Designing a minibinder for a Planctomycetaceae protein

The target is a carboxypeptidase regulatory-like domain-containing protein from Planctomycetaceae.

Target sequence: MIFRTTSFLRRTSLLLTMIAVLPILTACSPTPEDQPEVGFVTGIVVLDGEPVTGAVVDFAPASGRPSSGITDKEGRYELAYNPTTKGAKIGKHTVRISTQRYIENPDGSTSEQTEIIPEKYNDQSTLTVEVKPGENDFPFSLDKE

Starting binder sequence: SEEEEREYKEAKKLYNDFRINARNIKEKRYLKDLYMDFAPLIENPKYLEYFKKEFKRLLKKIPQ

Computed backbone of the complex, before any changes:
């Protein structure tokens, strides 16, 4: 019965492949934990007392990557540091709030949202906050003038 | 298909989230790090190609 010899050789090859893969996966685990410590950030944005929908809220630290969020229909935002981590780096941030952005679709179509937030809150912003560990709430009451 | 529509919506969200997070990045190293956080999440090669174009465009705007 020749069937046994062929099966043994194939089974041996599969075992060697499995063993080689397992050690490699174990050795490569720690990369996702290199990001800075973050605090959770939420808040509400109003302009002349009215909630602002679709505003981008940017928290830019002195060094490192910024965190961003978009306001909902109630003007509420939540910051994200990256696709899987919510929050912003601990420390001082310059805050920029704007509604203008260029939206591109993966199919190549585009649209633009117009700016309604004064430059003093975005391109020329002097808004600063300090993000602490844990939860942070930073409302922004903006004036059109 | 349903799978293609799901992949399109996911890629569109990731692409626009990347642009938003990248707006105030002023150093190439941080933009590259951000790209590496997003790129593995885009499984469809067609949509990953659009994403790479935006990354390269933004990278050119940042001085060395």
């Amino acid at each position: 019965m020749i069937f046994r010899t062929t099966s043994f050789l194939r089974r041996t090859s599969l075992l060697l492949t499995m063993i080689a893969v397992l050690p490699i996966l174990t050795a490569c685990s720690p990369t996702p934990e290199d990001q800075p410590e973050v605090g959770f950030v939420t808040g509400i944005v109003v302009l002349d007392g009215e909630p602002v929908t679709g505003a981008v809220v940017d928290f830019a630290p002195a060094s490192g990557r910024p965190s961003s969020g978009i306001t909902d229909k109630e003007g509420r935002y939540e910051l994200a540091y990256n696709p899987t981590t919510k929050g912003a780096k601990i420390g001082k941030h310059t805050v920029r709030i704007s509604t203008q952005r260029y939206i591109e679709n993966p199919d190549g179509s585009t649209s633009e949202q117009t700016e309604i937030i004064p430059e003093k809150y975005n391109d020329q912003s002097t808004l600063t906050v300090e993000v602490k560990p844990g939860e942070n709430d930073f409302p922004f009451s903006l004036d059109k003038e | 298909s349903e799978e293609e529509e799901r992949e399109y919506k996911e890629a569109k969200k990731l692409y626009n989230d990347f642009r938003i997070n990248a707006r105030n990045i002023k150093e190439k190293r941080y933009l590259k790090d951000l790209y590496m956080d997003f790129a593995p999440l885009i499984e469809n090669p067609k949509y990953l190609e659009y994403f790479k174009k935006e990354f390269k465009r933004l990278l050119k705007k940042i001085p060395q």

All structures and binding outcomes here are computed predictions, not measurements.

What do you predict for a binder with glutamate in place of Ile20, aspartate in place of Tyr30 and lysine in place of Tyr50? On the target, Ile20 touches Val56 and Ile70, Tyr30 touches Gly64 and Arg65, and Tyr50 touches Pro106 and Asp107. Engagement probably changes little, so the starting design remains the reference, the best so far. Glu20 and Lys50 form salt bridges with target Arg101 and Glu104, perhaps offsetting lost contacts around target Pro106.

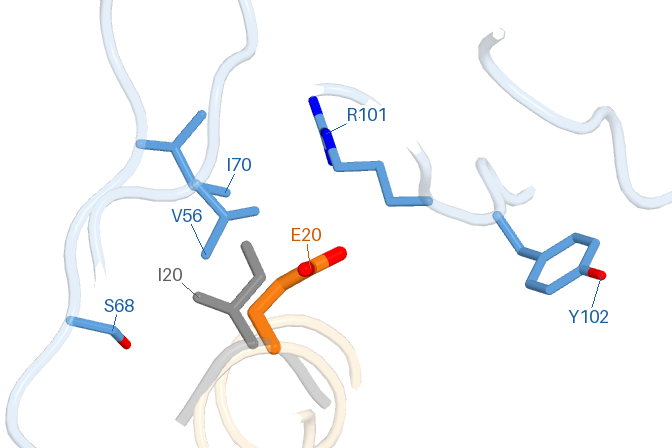
Glutamate (orange) in place of Ile20 (gray), with target Val56, Ile70 and Arg101 (blue). Dashes in these pictures mark polar contacts in a single prediction; the discussion ignores those that don't recur across predictions.

Would you expect serine in place of Lys12, phenylalanine in place of Arg23 and aspartate in place of Leu34 to help? The originals respectively meet target Asn105 and Pro106, meet Val56 and Ser98, and graze Arg65 and Tyr81. No, they should hinder engagement. No reliable pose emerges, leaving the cause unclear.

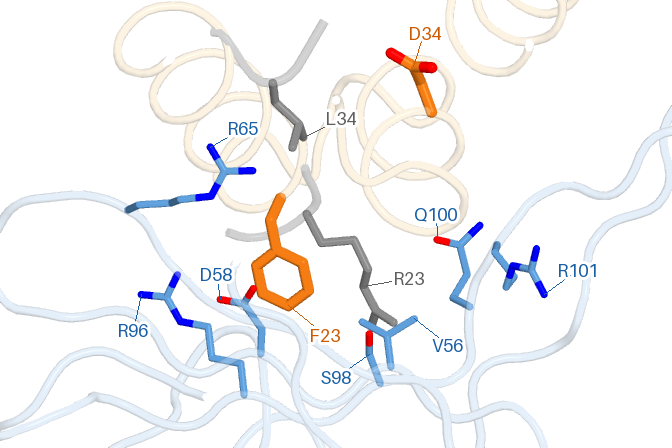
Phenylalanine and aspartate in place of Arg23 and Leu34, with target Val56, Arg65 and Ser98.

How does phenylalanine in place of Ile20, against target Val56 and Ile70, look for binding? Poor: predicted binding deteriorates, with no convincing pose. Although the patch is hydrophobic, a broad, rigid ring may not fit.

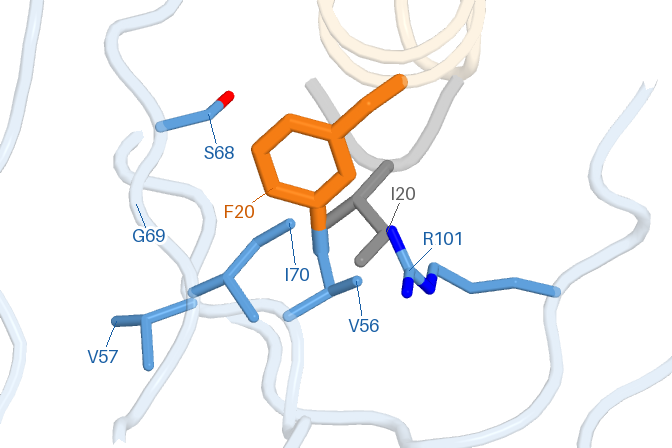
Phenylalanine in place of Ile20, with target Val56 and Ile70.

Do histidine in place of Tyr15, tyrosine in place of Asp37 and valine in place of Tyr50 undermine the reference? Tyr15 touches target Glu104, Asp37 pairs with target Arg65, and Tyr50 touches target Pro106 and Asp107. Yes, predicted binding suffers. The binder's placement becomes uncertain, and removing the Arg65 salt bridge is one possible cause.

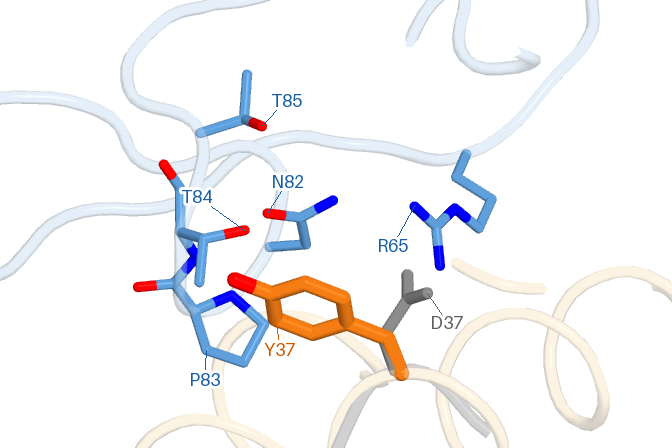
Tyrosine in place of Asp37, overlaid on the reference pose, with target Arg65 and Asn82.

What follows from arginine in place of Ile20, the first-helix residue covering target Val56 and Ile70? Probably no real change in engagement. Arg20 keeps both contacts and hydrogen-bonds to target Ser68, suggesting that its flexible carbon chain can stand in for isoleucine.

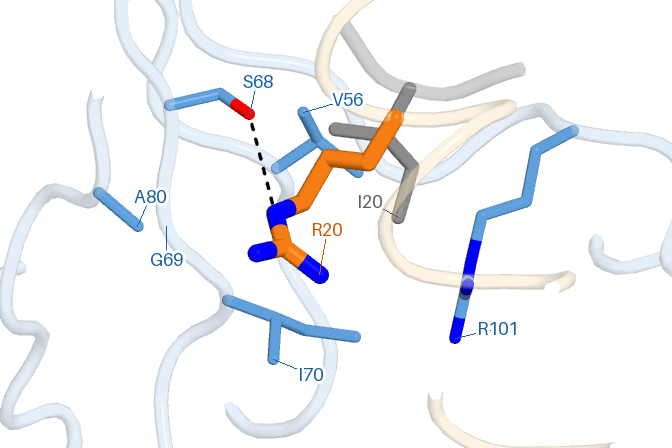
Arginine in place of Ile20, with target Val56, Ser68 and Ile70.

Should serine in place of Asn16, asparagine in place of Asp33 and lysine in place of Asp37 help? Asn16 touches target Ile103, while Asp33 brushes target Arg65 and Asp37 pairs with it. No, engagement is expected to weaken. There is no dependable pose to inspect, but making the second helix more positive plausibly repels Arg65.

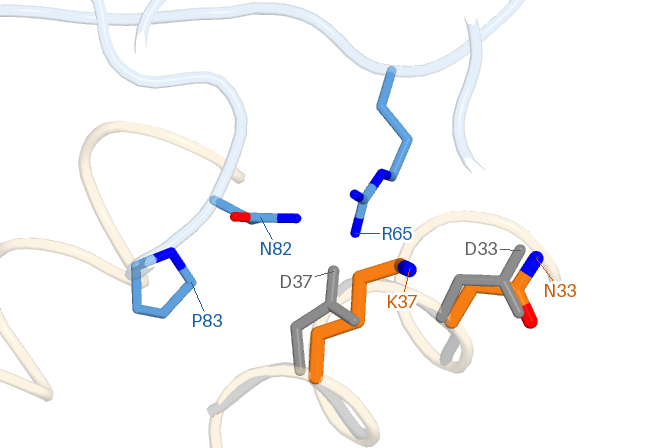
Asparagine and lysine in place of Asp33 and Asp37, overlaid on the reference pose, with target Arg65.

How do leucine in place of Tyr8, valine in place of Ala11 and tyrosine in place of Asp37 look? Tyr8 and Ala11 rest on target Pro106, and Asp37 meets target Arg65 and Asn82. Poor: modelled binding declines, and the pose is unresolved. Losing Asp37 is again a suspect, though it is never changed alone.

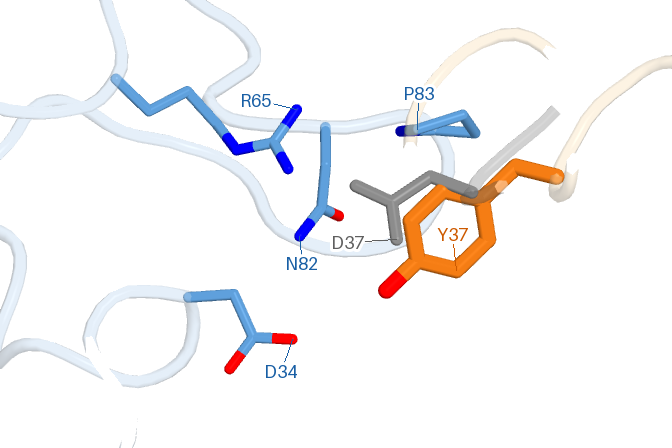
Tyrosine in place of Asp37, with target Arg65, Asn82 and Pro83.

Does lysine in place of Arg19, which forms a salt bridge with target Glu104, undermine the reference? No, it is predicted to keep pace. Lys19 preserves the bridge, so either positive side chain seems to serve.

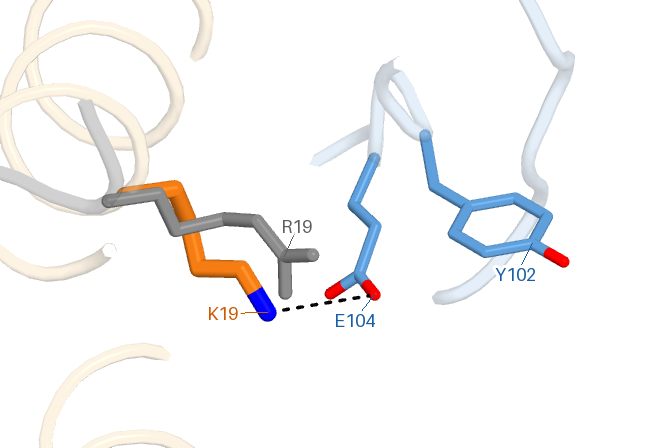
Lysine in place of Arg19, with target Tyr102 and Glu104.

What do you predict for lysine in place of Arg23, which lies against target Val56 and hydrogen-bonds to target Ser98? Probably much stronger engagement, and this design becomes the reference. Lys23 hydrogen-bonds to the backbone of target Gln100, while binder Asn21 and Tyr30 gain hydrogen bonds to target Ser68 and Gly64. The slimmer side chain may let the end of the first helix settle more snugly.

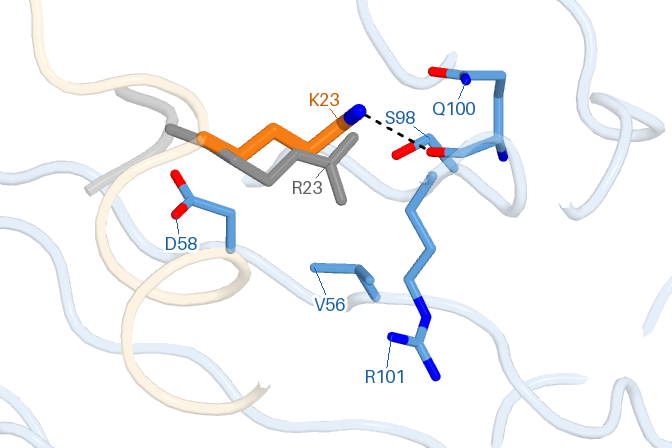
Lysine in place of Arg23, with target Val56, Ser98 and Gln100.

Would you expect leucine in place of Asn21, aspartate in place of Tyr30 and lysine in place of Tyr50 to help? Asn21 hydrogen-bonds to target Ser68, Tyr30 meets target Gly64 and Arg65, and Tyr50 now touches target Gly108. Yes, they should help, and all three join the reference. Leu21 nestles among target Ser67, Ser68, Tyr81 and Asn82, Asp30 stays against Gly64 and Arg65, and Lys50 pairs with target Glu104. Broader packing and complementary charges may both contribute.

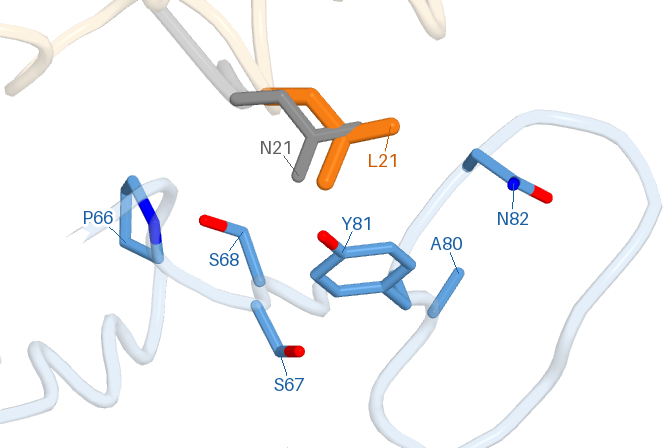
Leucine in place of Asn21, with target Ser67, Ser68, Tyr81 and Asn82.

How do glutamate in place of both Ile20 and Asp37 and alanine in place of Pro40 look? Ile20 covers target Val56 and Ile70, Asp37 meets target Arg65, Asn82 and Pro83, and Pro40 has no lasting partner. Very poor: predicted binding falls sharply. Glu37 keeps its contacts, while Glu20 leaves the hydrophobic patch and pairs with target Arg101. That lost packing may matter, since the earlier, tolerated Glu20 retained it, but the other substitutions could share the blame.

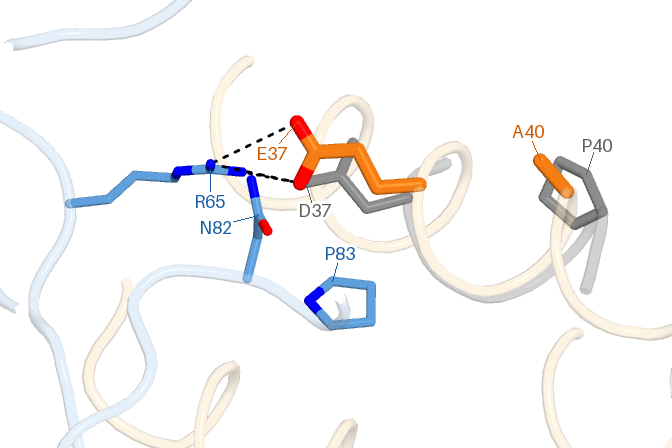
Glutamate and alanine in place of Asp37 and Pro40, with target Arg65, Asn82 and Pro83.

Do tyrosine in place of Leu21, glutamine in place of Lys23 and arginine in place of Asn24 undermine the reference? The originals meet the target around Tyr81, Gln100 and Asp58, respectively. Yes, severely, in the prediction. Arg24 gains salt bridges with target Asp58 and Asp123 but approaches the target's positive Arg96. That repulsion and the loss of the Tyr81 and Gln100 contacts may outweigh the new bridges.

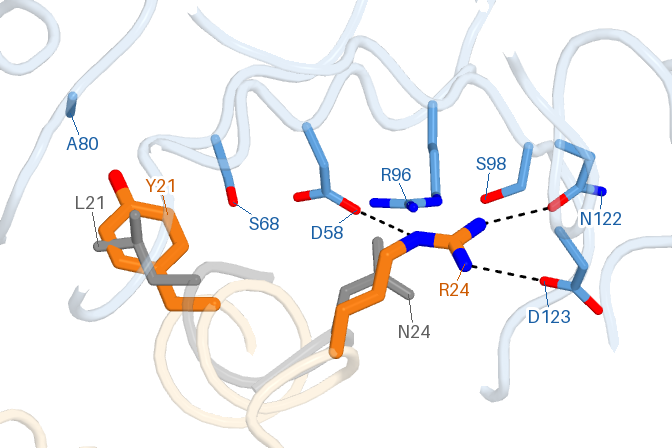
Tyrosine and arginine in place of Leu21 and Asn24, with target Asp58, Ser68, Arg96 and Asp123.

What follows from leucine in place of Lys12, which by now has no stable target contact? Probably little change in engagement, so the reference stands. Leu12 lies along target Glu104, Asn105 and Pro106, and binder Tyr8 and Asn16 gain hydrogen bonds to that stretch of backbone. Binder Lys23 slips off target Val56, possibly offsetting the gains.

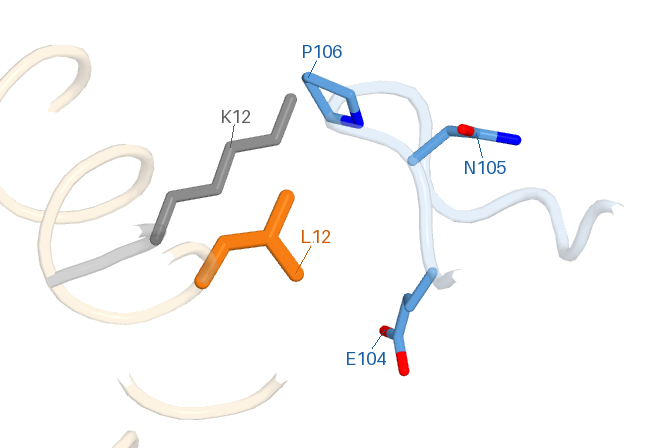
Leucine in place of Lys12, with target Glu104, Asn105 and Pro106.

Should leucine in place of Arg19, asparagine in place of Ile20 and histidine in place of Leu21 help? Arg19 hydrogen-bonds to the backbone of target Tyr102, while Ile20 and Leu21 cover the patches around target Val56 and Tyr81. No, they should greatly hinder engagement. Leu19 loses that bond, though Asn20 and His21 still reach their patches. Polar side chains may be poor replacements for hydrophobic packing there.

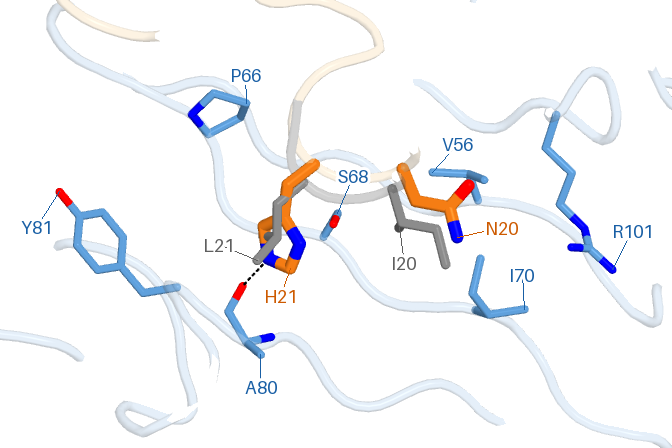
Asparagine and histidine in place of Ile20 and Leu21, with target Val56, Ser68, Ile70 and Tyr81.

How do threonine in place of Lys23, histidine in place of Asp30 and lysine in place of Asp37 look? Lys23 meets target Val56 and Gln100, and both aspartates contact target Arg65. Very poor: computed binding drops steeply. Thr23 falls out of contact, His30 keeps its packing, and Lys37 pairs with target Asp34 instead of Arg65. Losing the Gln100 bond and the negative charge near Arg65 are both plausible causes.

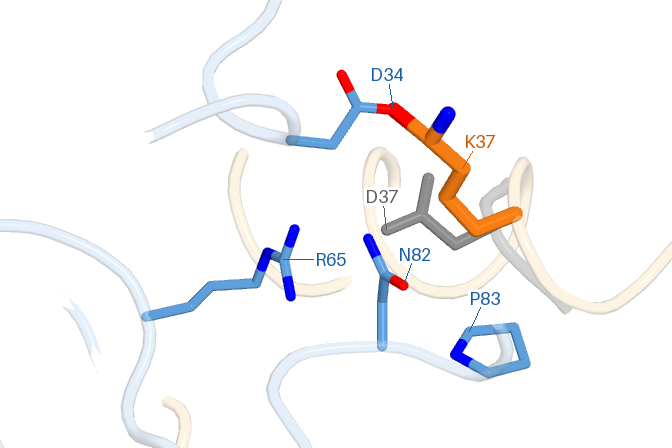
Lysine in place of Asp37, with target Asp34, Arg65 and Pro83.

Do glycine in place of Ala11 and leucine in place of both Lys12 and Arg19 undermine the reference? Of these, only Arg19 holds the target steadily, at the Tyr102 backbone. No, they are predicted to build on it, and all three are carried forward. Leu12 covers target Glu104 through Pro106, and binder Tyr8 and Asn16 bond to that backbone. Gly11 has no steady partner, and Leu19 only grazes Tyr102. Since Leu12 alone makes little difference, the other substitutions seem to matter, but the contacts do not explain how.

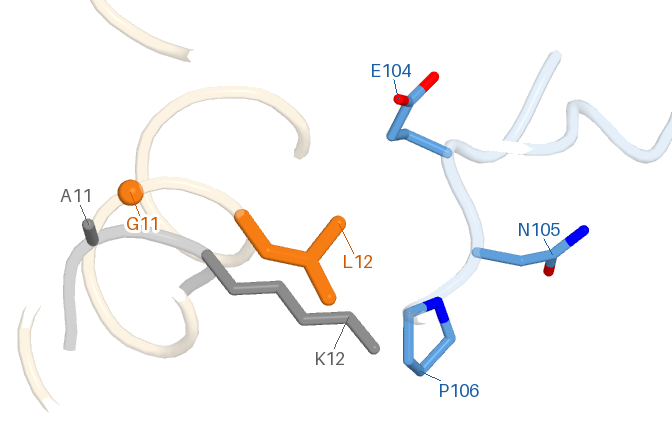
Glycine and leucine in place of Ala11 and Lys12, with target Glu104, Asn105 and Pro106.

What do you predict for glycine in place of Asn24, glutamate in place of Lys46 and leucine in place of Glu54? Asn24, in a loop, touches target Asp58, while the other two, on the third helix, lack steady partners. Engagement probably stays about level, and none is kept. Gly24 merely brushes target Asp58 and Pro66, suggesting that the asparagine is dispensable.

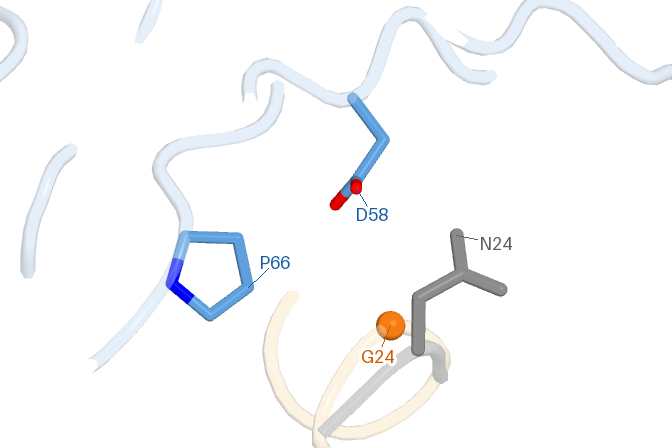
Glycine in place of Asn24, with target Asp58 and Pro66.

Would glutamine in place of Glu7, glycine in place of Asn24 and lysine in place of Arg29 help? Only Asn24 consistently touches the target, at Asp58. No, predicted engagement seems unaffected, and the reference stands. Gly24 again skims the surface, and the others probably matter little because neither holds the target.

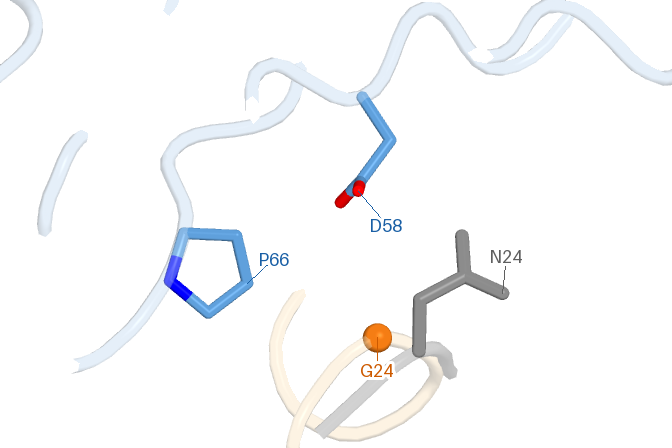
Glycine in place of Asn24, beside target Asp58 and Pro66.

How does histidine in place of Phe38, which rests on target Pro83 from the second helix, look for binding? Poor: predicted binding weakens. His38 still touches Pro83, but binder Leu21 loses target Asn82. A smaller, more polar ring likely makes a poorer partner for proline.

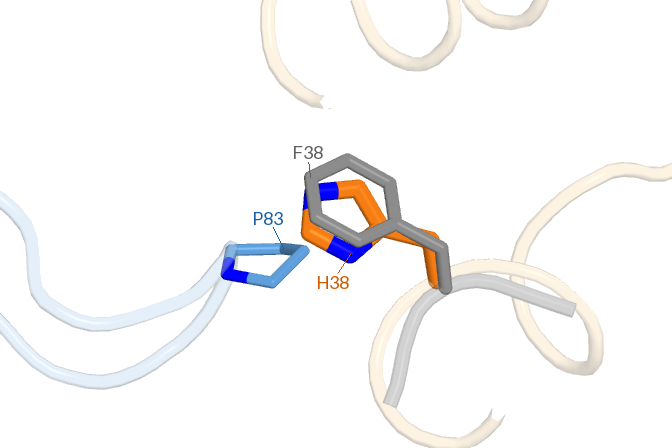
Histidine in place of Phe38, with target Pro83.

The best design overall carries Gly11, Leu12, Leu19, Leu21, Lys23, Asp30 and Lys50. Its interface is modelled with confidence, and it is predicted to bind far better than the starting design.

Final binder sequence: SEEEEREYKEGLKLYNDFLILAKNIKEKRDLKDLYMDFAPLIENPKYLEKFKKEFKRLLKKIPQ

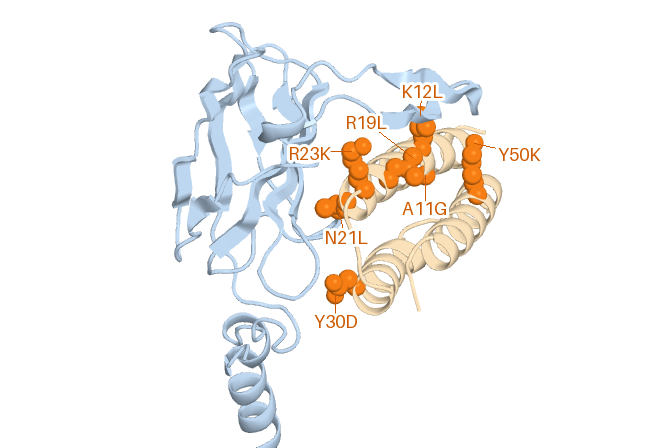
The final complex, with the target pale blue, the binder pale orange and substituted side chains as orange spheres.

On the binder's first helix, the predictions favor lysine at position 23, reaching the backbone of target Gln100, which is the clearest single gain. They also favor aliphatic packing from Ile20 onto target Val56 and Ile70, and from Leu21 around target Ser68 and Tyr81. Leu12 suits the target's Glu104 to Pro106 stretch, though a gain appears only in combination. On the other helices, the favored design places acidic Asp30 and Asp37 near target Arg65, a nonpolar ring at position 38 against target Pro83, and positive Lys50 beside target Glu104.

The predictions argue against phenylalanine at binder position 20 and histidine at 38. Less certainly, because the substitutions come in groups, they also disfavor replacing Asp37, Leu21 or Lys23. Extra salt bridges do not seem to make up for losing the central packing.